Minibinder variants against a DUF2513 domain-containing protein

The target is a DUF2513 domain-containing protein from Coriobacteriia.

Target sequence: MKRDLDLVRAILITAENADGPIGDAVLAAIEPNARKAAYHLELMQAHGLIRADVKYDGLNRTPCMMELTSVTWEGYDYLDAIRSPKVWEKAKASMLGALGEVSLSLAKETSLMVARRLIEQQLS

Starting binder sequence: SARAFKGYAIREFMEGRGEEIRRVAERLVEEARRRGLPEDYENYRQTLKLLKALIQAKEARAQ

Modelled complex:
């Protein structure tokens, strides 16, 4: 399953705007494919962005319960860099232009560079 | 109830009526404010905030 950086961003944006943990209903509203949603929660937790619980049906290996309990400090740092749609779209376009793909490893740094340039334009 | 509205709003969003239910949520927030119902106001306000986030996230992923 491919990593979907737009889904990662959508989950973080939704989480910061929720009053507490987000569970199955809200996660399904973001991503209806439960296997894809669970995969990304585990990916994001493994990279230290969130804390989450995912339970699987042992027979089907299908997610039967998902909960994002919190966003970590590192998760907010990442989100702060990519939250702006203008910044995020320019960062993705820049990575696609230079690399032919959107790079997870560069997403934060590219977004921060775009944000800095936009601020400099306003100051000049 | 205001707590029950959140579940209903999420279902409406998932069925493609996100903008309609957002407008309903805005009216419910204003009604709760006007009637001086602080618990309902806060619950509707949080649902509206969540709906706006879901709508933004969906639009961004559709690009």
């Amino acid at each position: 399953m491919k990593r979907d950086l737009d889904l990662v961003r959508a989950i973080l944006i939704t989480a910061e705007n929720a009053d507490g943990p987000i569970g199955d209903a809200v996660l399904a509203a973001i991503e209806p494919n439960a296997r894809k949603a669970a995969y990304h929660l585990e990916l994001m937790q493994a990279h230290g962005l969130i804390r989450a619980d995912v339970k699987y049906d042992g027979l089907n290996r299908t997610p039967c319960m998902m909960e994002l309990t919190s966003v970590t400090w590192e998760g907010y740092d990442y989100l702060d860099a990519i939250r702006s749609p203008k910044v995020w779209e320019k960062a993705k376009a820049s990575m696609l232009g230079a690399l032919g793909e959107v790079s997870l490893s560069l997403a934060k740094e590219t977004s921060l560079m775009v944000a800095r340039r936009l601020i400099e334009q306003q100051l000049s | 109830s205001a707590r029950a509205f959140k579940g209903y709003a999420i279902r409406e969003f998932m069925e493609g009526r996100g903008e309609e239910i957002r407008r309903v949520a805005e009216r419910l927030v204003e009604e709760a404010r006007r009637r001086g119902l602080p618990e309902d106001y806060e619950n509707y306000r949080q649902t509206l905030k969540l709906l706006k986030a879901l709508i933004q996230a969906k639009e961004a992923r559709a690009q």

All structures and outcomes described here are computed predictions, and none has been measured in an experiment.

The first variant changes the binder's methionine 14 to phenylalanine and arginine 61 to glycine. Met14, on helix 1, rests against the target's Ala28 and Ala29. Arg61, on helix 3, forms salt bridges with the target's Asp4 and Glu31, lies along Asp6 and Leu7, and hydrogen-bonds to the Ile30 backbone, with the like-charged Lys36 nearby. As a result of these replacements, much predicted affinity is lost, and the binder cannot be placed reliably. Removing the arginine side chain is a plausible cause, but the phenylalanine may share the blame.

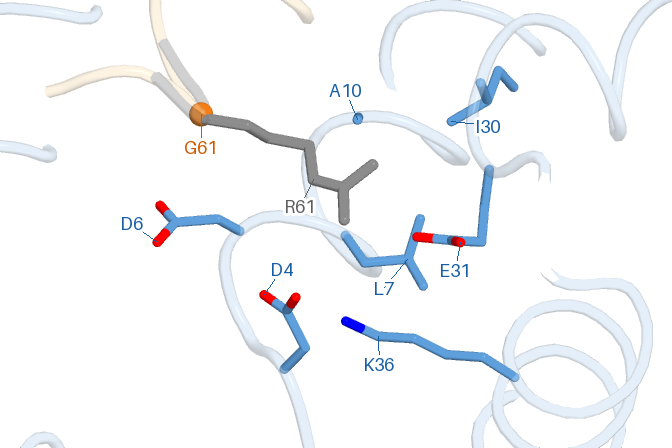
Arginine 61 to glycine, overlaid on the earlier pose near the target's Asp4, Ile30 and Glu31, with the old side chain gray, the new residue orange and target residues blue. Each close-up shows one of several predicted models, with close polar atoms joined by dashes; some don't hold up in repeat predictions, and the text doesn't count them.

The next variant changes only arginine 61 to lysine, at the position bridging the target's Asp4 and Glu31. This is expected to weaken the complex greatly. No dependable pose emerges, although the charge is preserved. Lysine's amine probably cannot reproduce the spread of hydrogen bonds offered by arginine's flat guanidinium group.

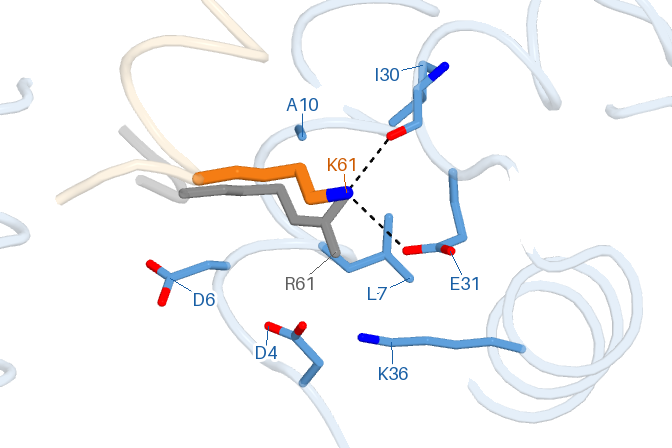
Arginine 61 to lysine, with the target's Asp4, Ile30, Glu31 and Lys36.

Methionine 14 to leucine is then paired with alanine 53 to asparagine. Met14 touches the target's Ala28 and Ala29, while Ala53, on helix 3, sits against its Asn17. The pair is predicted to be very unfavorable for binding. The binder shifts, leaving Leu14 without a lasting contact and Asn53 against the target's Ala18. Binder Lys49 trades Asn17 for Asp19, and Leu54 takes over Val26 from Leu50. The asparagine may be too large for its spot, though neither replacement is isolated.

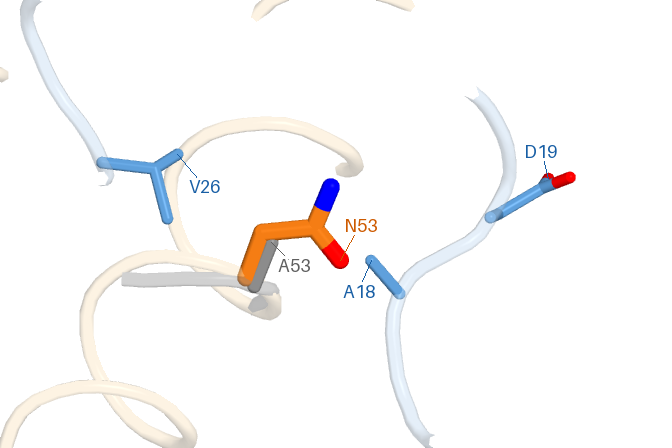
Alanine 53 to asparagine, with the old binder overlaid on the new pose beside the target's Ala18, Asp19 and Val26.

Leucine 54 to tyrosine alters a helix 3 residue that leans on the target's Ala29. Computed affinity falls sharply, and the binder's position becomes uncertain. A rigid aromatic ring may simply not fit where leucine lies against the target's helix.

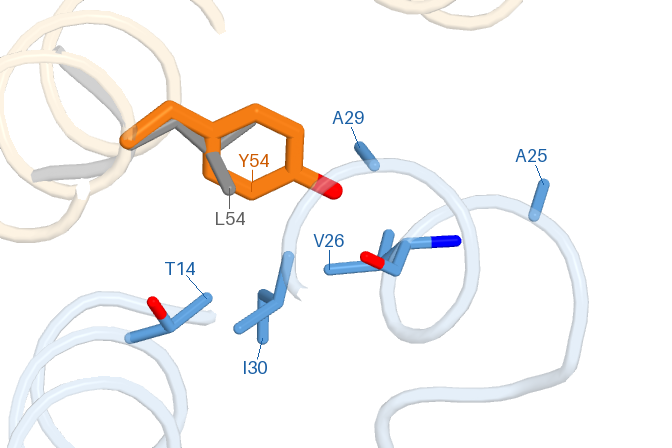
Leucine 54 to tyrosine, overlaid on the earlier pose among the target's Thr14, Val26, Ala29 and Ile30.

Another variant combines alanine 53 to valine with leucine 54 to phenylalanine, at the residues touching the target's Asn17 and Ala29, respectively. The complex is expected to be far weaker, again with no trustworthy pose. Together with the tyrosine result, this suggests that ring bulk at 54 is a problem even without a hydroxyl, although valine could also crowd the interface.

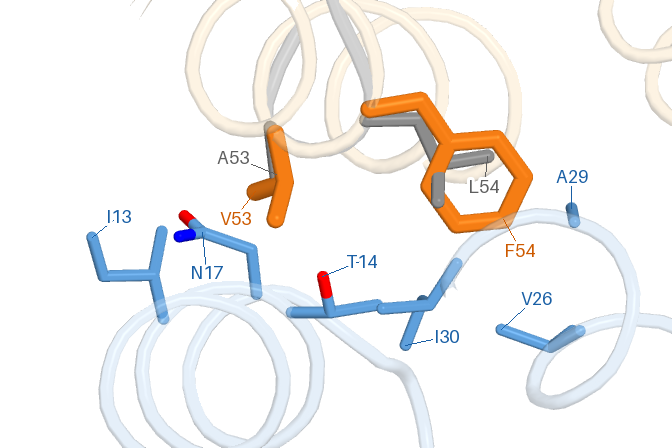
Alanine 53 to valine and leucine 54 to phenylalanine, overlaid on the earlier pose near the target's Asn17, Val26 and Ala29.

Lysine 49 to histidine replaces a helix 3 side chain lying along the target's Asn17. The change is strongly unfavorable for predicted binding. His49 only grazes the target's Asp19, and the binder slides. Its Leu54 and Ala57 find new partners, but Met14 leaves the target's Ala29, Gln46 leaves Asp19 and Leu50 leaves Val26. Lysine's reach and positive charge probably suit this polar patch better than a short, mostly neutral ring.

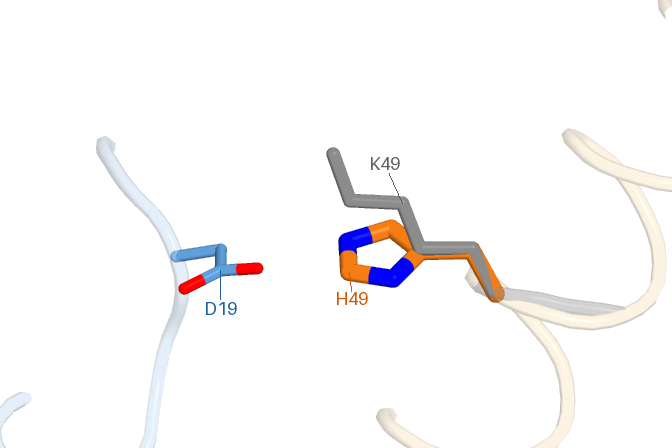
Lysine 49 to histidine, with the old binder overlaid on the new pose beside the target's Asp19.

Still working from the starting design, the next variant changes methionine 14 to arginine and glutamine 46 to arginine. Met14 covers the target's Ala28 and Ala29, and Gln46, on helix 3, meets its Asp19. As a result, predicted affinity is gained, and this variant becomes the current lead. Arg14 keeps contact with Ala29, while Arg46 only brushes Asp19. Binder Leu54 also reaches the target's Thr14, and Arg61 reaches Ala10. Added positive charge near acidic residues may help, but neither new arginine forms a salt bridge, and credit cannot be assigned to either.

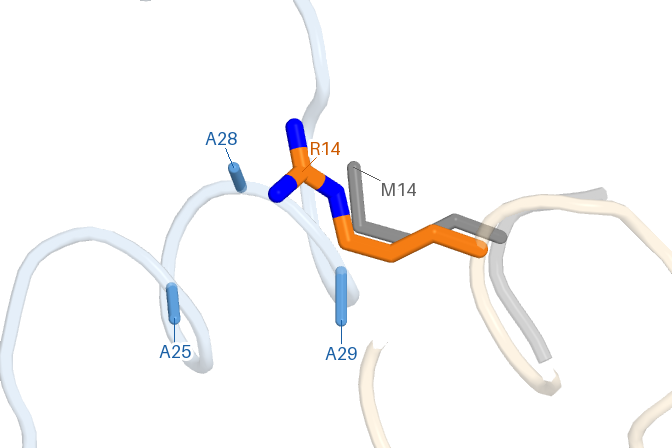
Methionine 14 to arginine, with the target's Ala25, Ala28 and Ala29.

On this lead, arginine 61 to asparagine changes the residue that pairs with the target's Asp4 and Glu31 and now also touches Ala10. This is expected to weaken the complex severely. The binder has no reliable placement, presumably because a short, neutral amide can neither span the site nor form salt bridges.

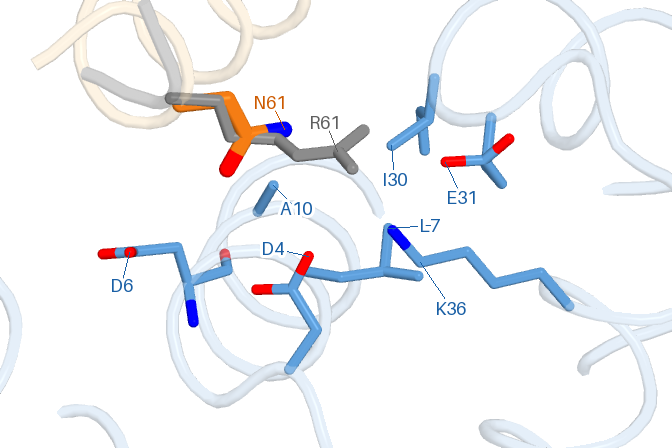
Arginine 61 to asparagine, with the target's Asp4, Ala10, Ile30 and Glu31.

Isoleucine 10 to tryptophan involves a helix 1 residue seated against the target's Ala25 and Val26. It is predicted to be highly unfavorable for binding. Trp10 retains only Val26, while binder Leu54 loses the target's Ala29 and Arg61 loses Ala10. The large indole may wedge the surfaces apart.

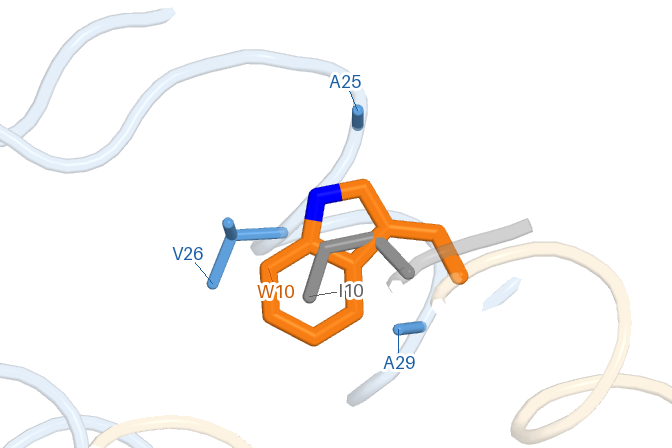
Isoleucine 10 to tryptophan, with the target's Ala25, Val26 and Ala29.

Alanine 60 to glutamate falls near the end of helix 3, where the alanine scarcely reaches the target's Arg9. Modelled affinity rises, and the replacement joins the current lead. Glu60 forms a salt bridge with Arg9 and rests against the target's Pro85. The longer, acidic side chain seems to take up a charge that alanine could not use.

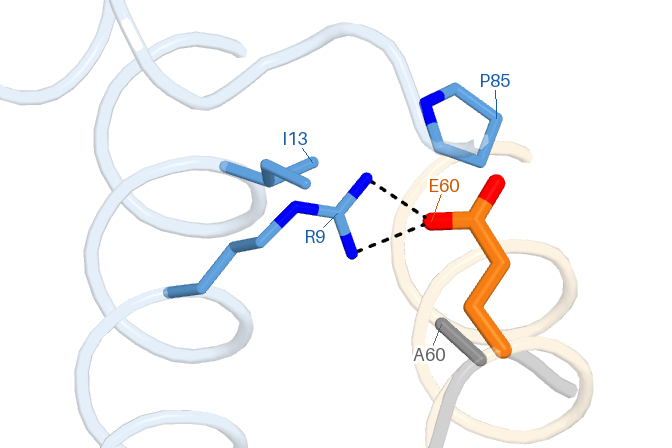
Alanine 60 to glutamate, with the target's Arg9, Ile13 and Pro85.

Alanine 57 to threonine lies one helical turn earlier, against the target's Ala10. It is expected to strengthen the complex and is carried forward too. Thr57 keeps Ala10 and adds the target's Ile13, although binder Arg61 gives up its own contact with Ala10. A small branched side chain probably fills spare room on this nonpolar patch.

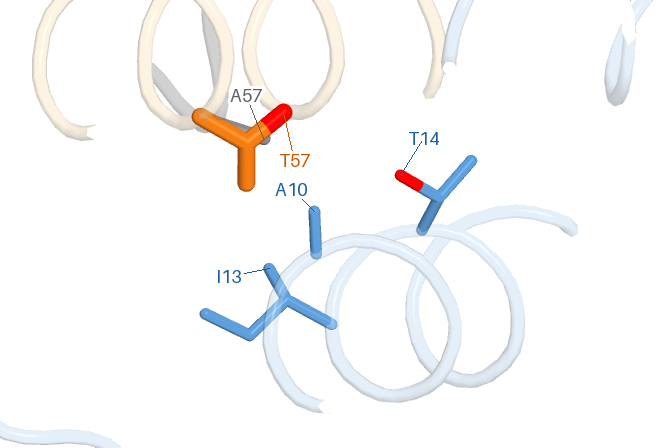
Alanine 57 to threonine, with the target's Ala10, Ile13 and Thr14.

Arginine 61 to alanine again concerns the link to the target's Asp4, Glu31 and Ile30 backbone. The replacement is unfavorable for predicted binding. Ala61 makes no persistent contact, as a methyl group cannot reach these partners. The loss is milder than with lysine or asparagine, perhaps because Glu60 and Thr57 now help hold this end of the helix.

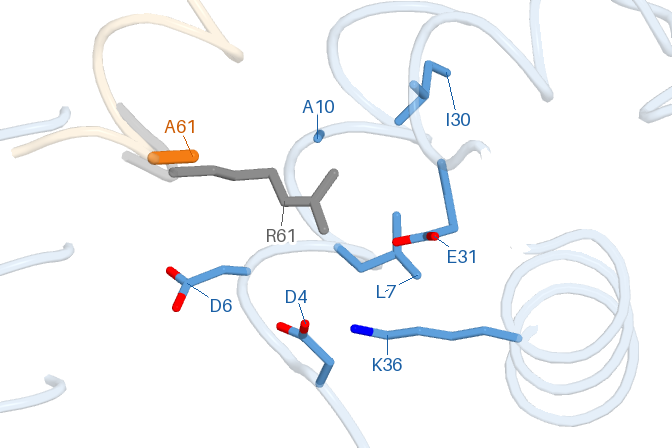
Arginine 61 to alanine, with the target's Asp4, Asp6, Ile30 and Glu31.

Arginine 61 to tyrosine puts a ring in place of the same salt-bridging side chain. A great deal of computed affinity is lost. Tyr61 lies against the target's Asp6, Leu7 and Ala10 and hydrogen-bonds to Glu31 and Lys36, but the salt bridges and the bond to Ile30 are gone. Filling the site is apparently not enough; it seems to need arginine's charge and geometry together.

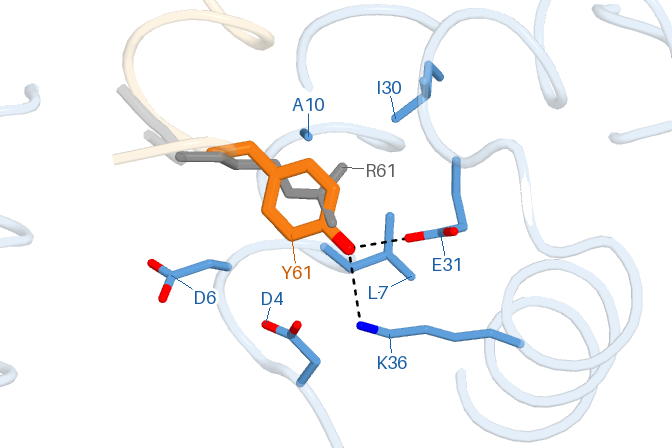
Arginine 61 to tyrosine, with the target's Asp6, Leu7, Ala10, Glu31 and Lys36.

Glutamate 12 to alanine changes a helix 1 residue with no regular partner on the target. It is expected to leave the complex essentially unchanged, and the lead keeps Glu12. Alanine makes no lasting contact either, consistent with a position outside the interface.

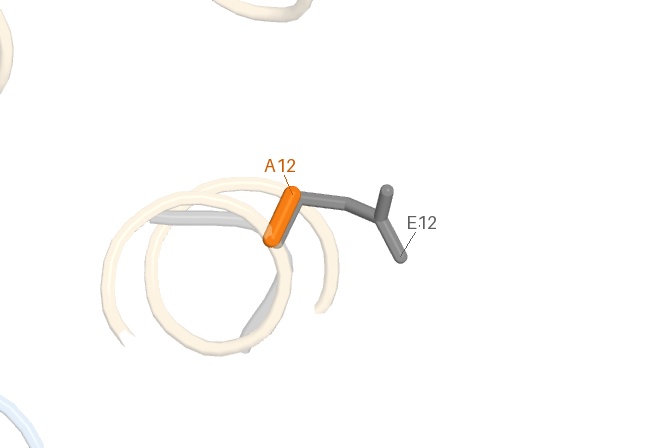
Glutamate 12 to alanine, with no target residue near enough to be drawn.

Arginine 14 to methionine restores the starting residue where the lead's arginine touches the target's Ala28 and Ala29. This is roughly neutral for predicted binding, and Arg14 stays. Methionine covers the same alanines, although binder Ile10 loses the target's Val26. Either long side chain can apparently supply the packing, so the charge at 14 seems dispensable in this lead.

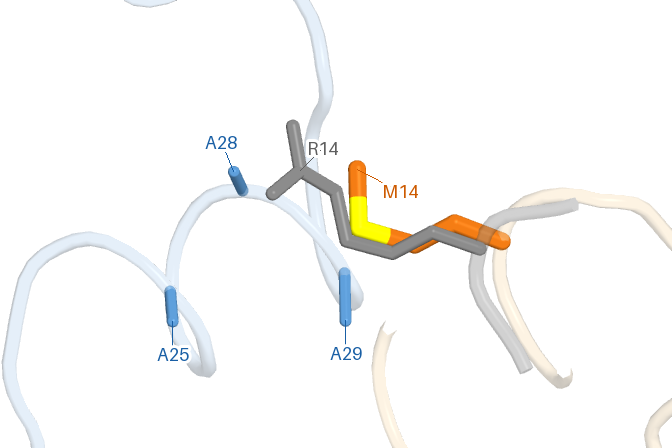
Arginine 14 to methionine, with the target's Ala25, Ala28 and Ala29.

Arginine 45 to glutamate reverses a charge on helix 3 that makes only glancing contact with the target's Asp19. Predicted affinity is neither appreciably gained nor lost, and the lead retains Arg45. Glu45 has no stable contact, so the position is probably too peripheral for its charge to matter much.

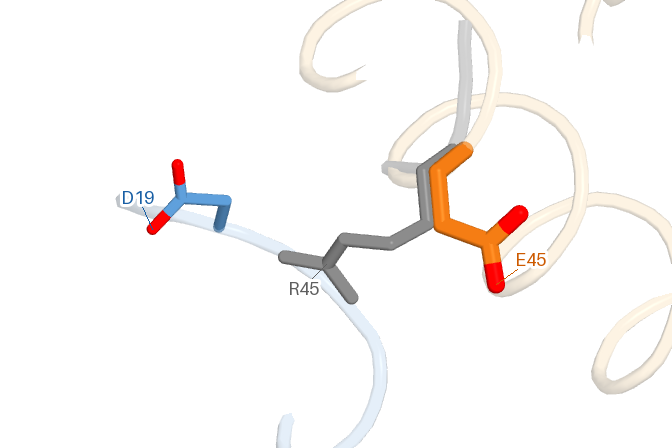
Arginine 45 to glutamate, with the target's Asp19.

The best design overall carries methionine 14 to arginine, glutamine 46 to arginine, alanine 57 to threonine and alanine 60 to glutamate. It is predicted to bind far better than the starting design, with a confidently modelled interface.

Final binder sequence: SARAFKGYAIREFREGRGEEIRRVAERLVEEARRRGLPEDYENYRRTLKLLKALIQTKEERAQ

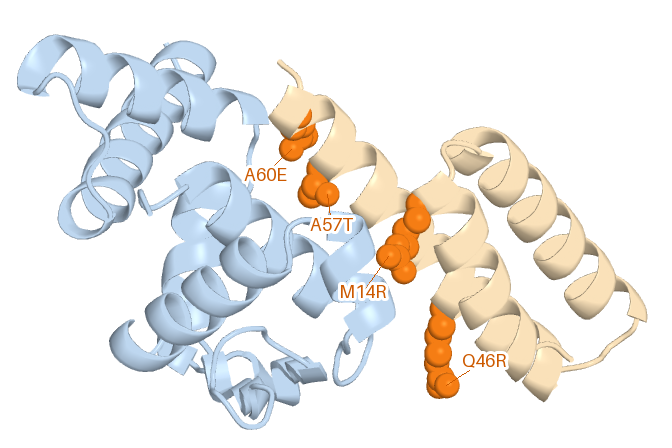
The final complex, with the target pale blue, the binder pale orange and the side chains that differ from the start as orange spheres.

Against this target, the predictions favor a binder anchored by charged residues on helix 3. Arg61 should face the target's Asp4, Glu31 and Ile30 backbone, where even lysine is a poor substitute. Glutamate at 60 pairs with the target's Arg9, and lysine at 49 lies along Asn17 and, in the final model, forms a salt bridge with Asp19.

Between these anchors, the predictions favor modest side chains: threonine at 57 against the target's Ala10 and Ile13, leucine at 54 against Thr14 and Ala29, and probably alanine at 53 against Asn17. Binder Ile10 covers the target's Ala25 and Val26, supported by Phe13 on Ala29 and Leu50 on Ala18 and Val26, neither of which is varied here. Position 14 accepts arginine or methionine, and positions 12 and 45 appear tolerant. The changes to avoid are aromatic rings at 10 or 54, histidine at 49 and giving up the arginine at 61.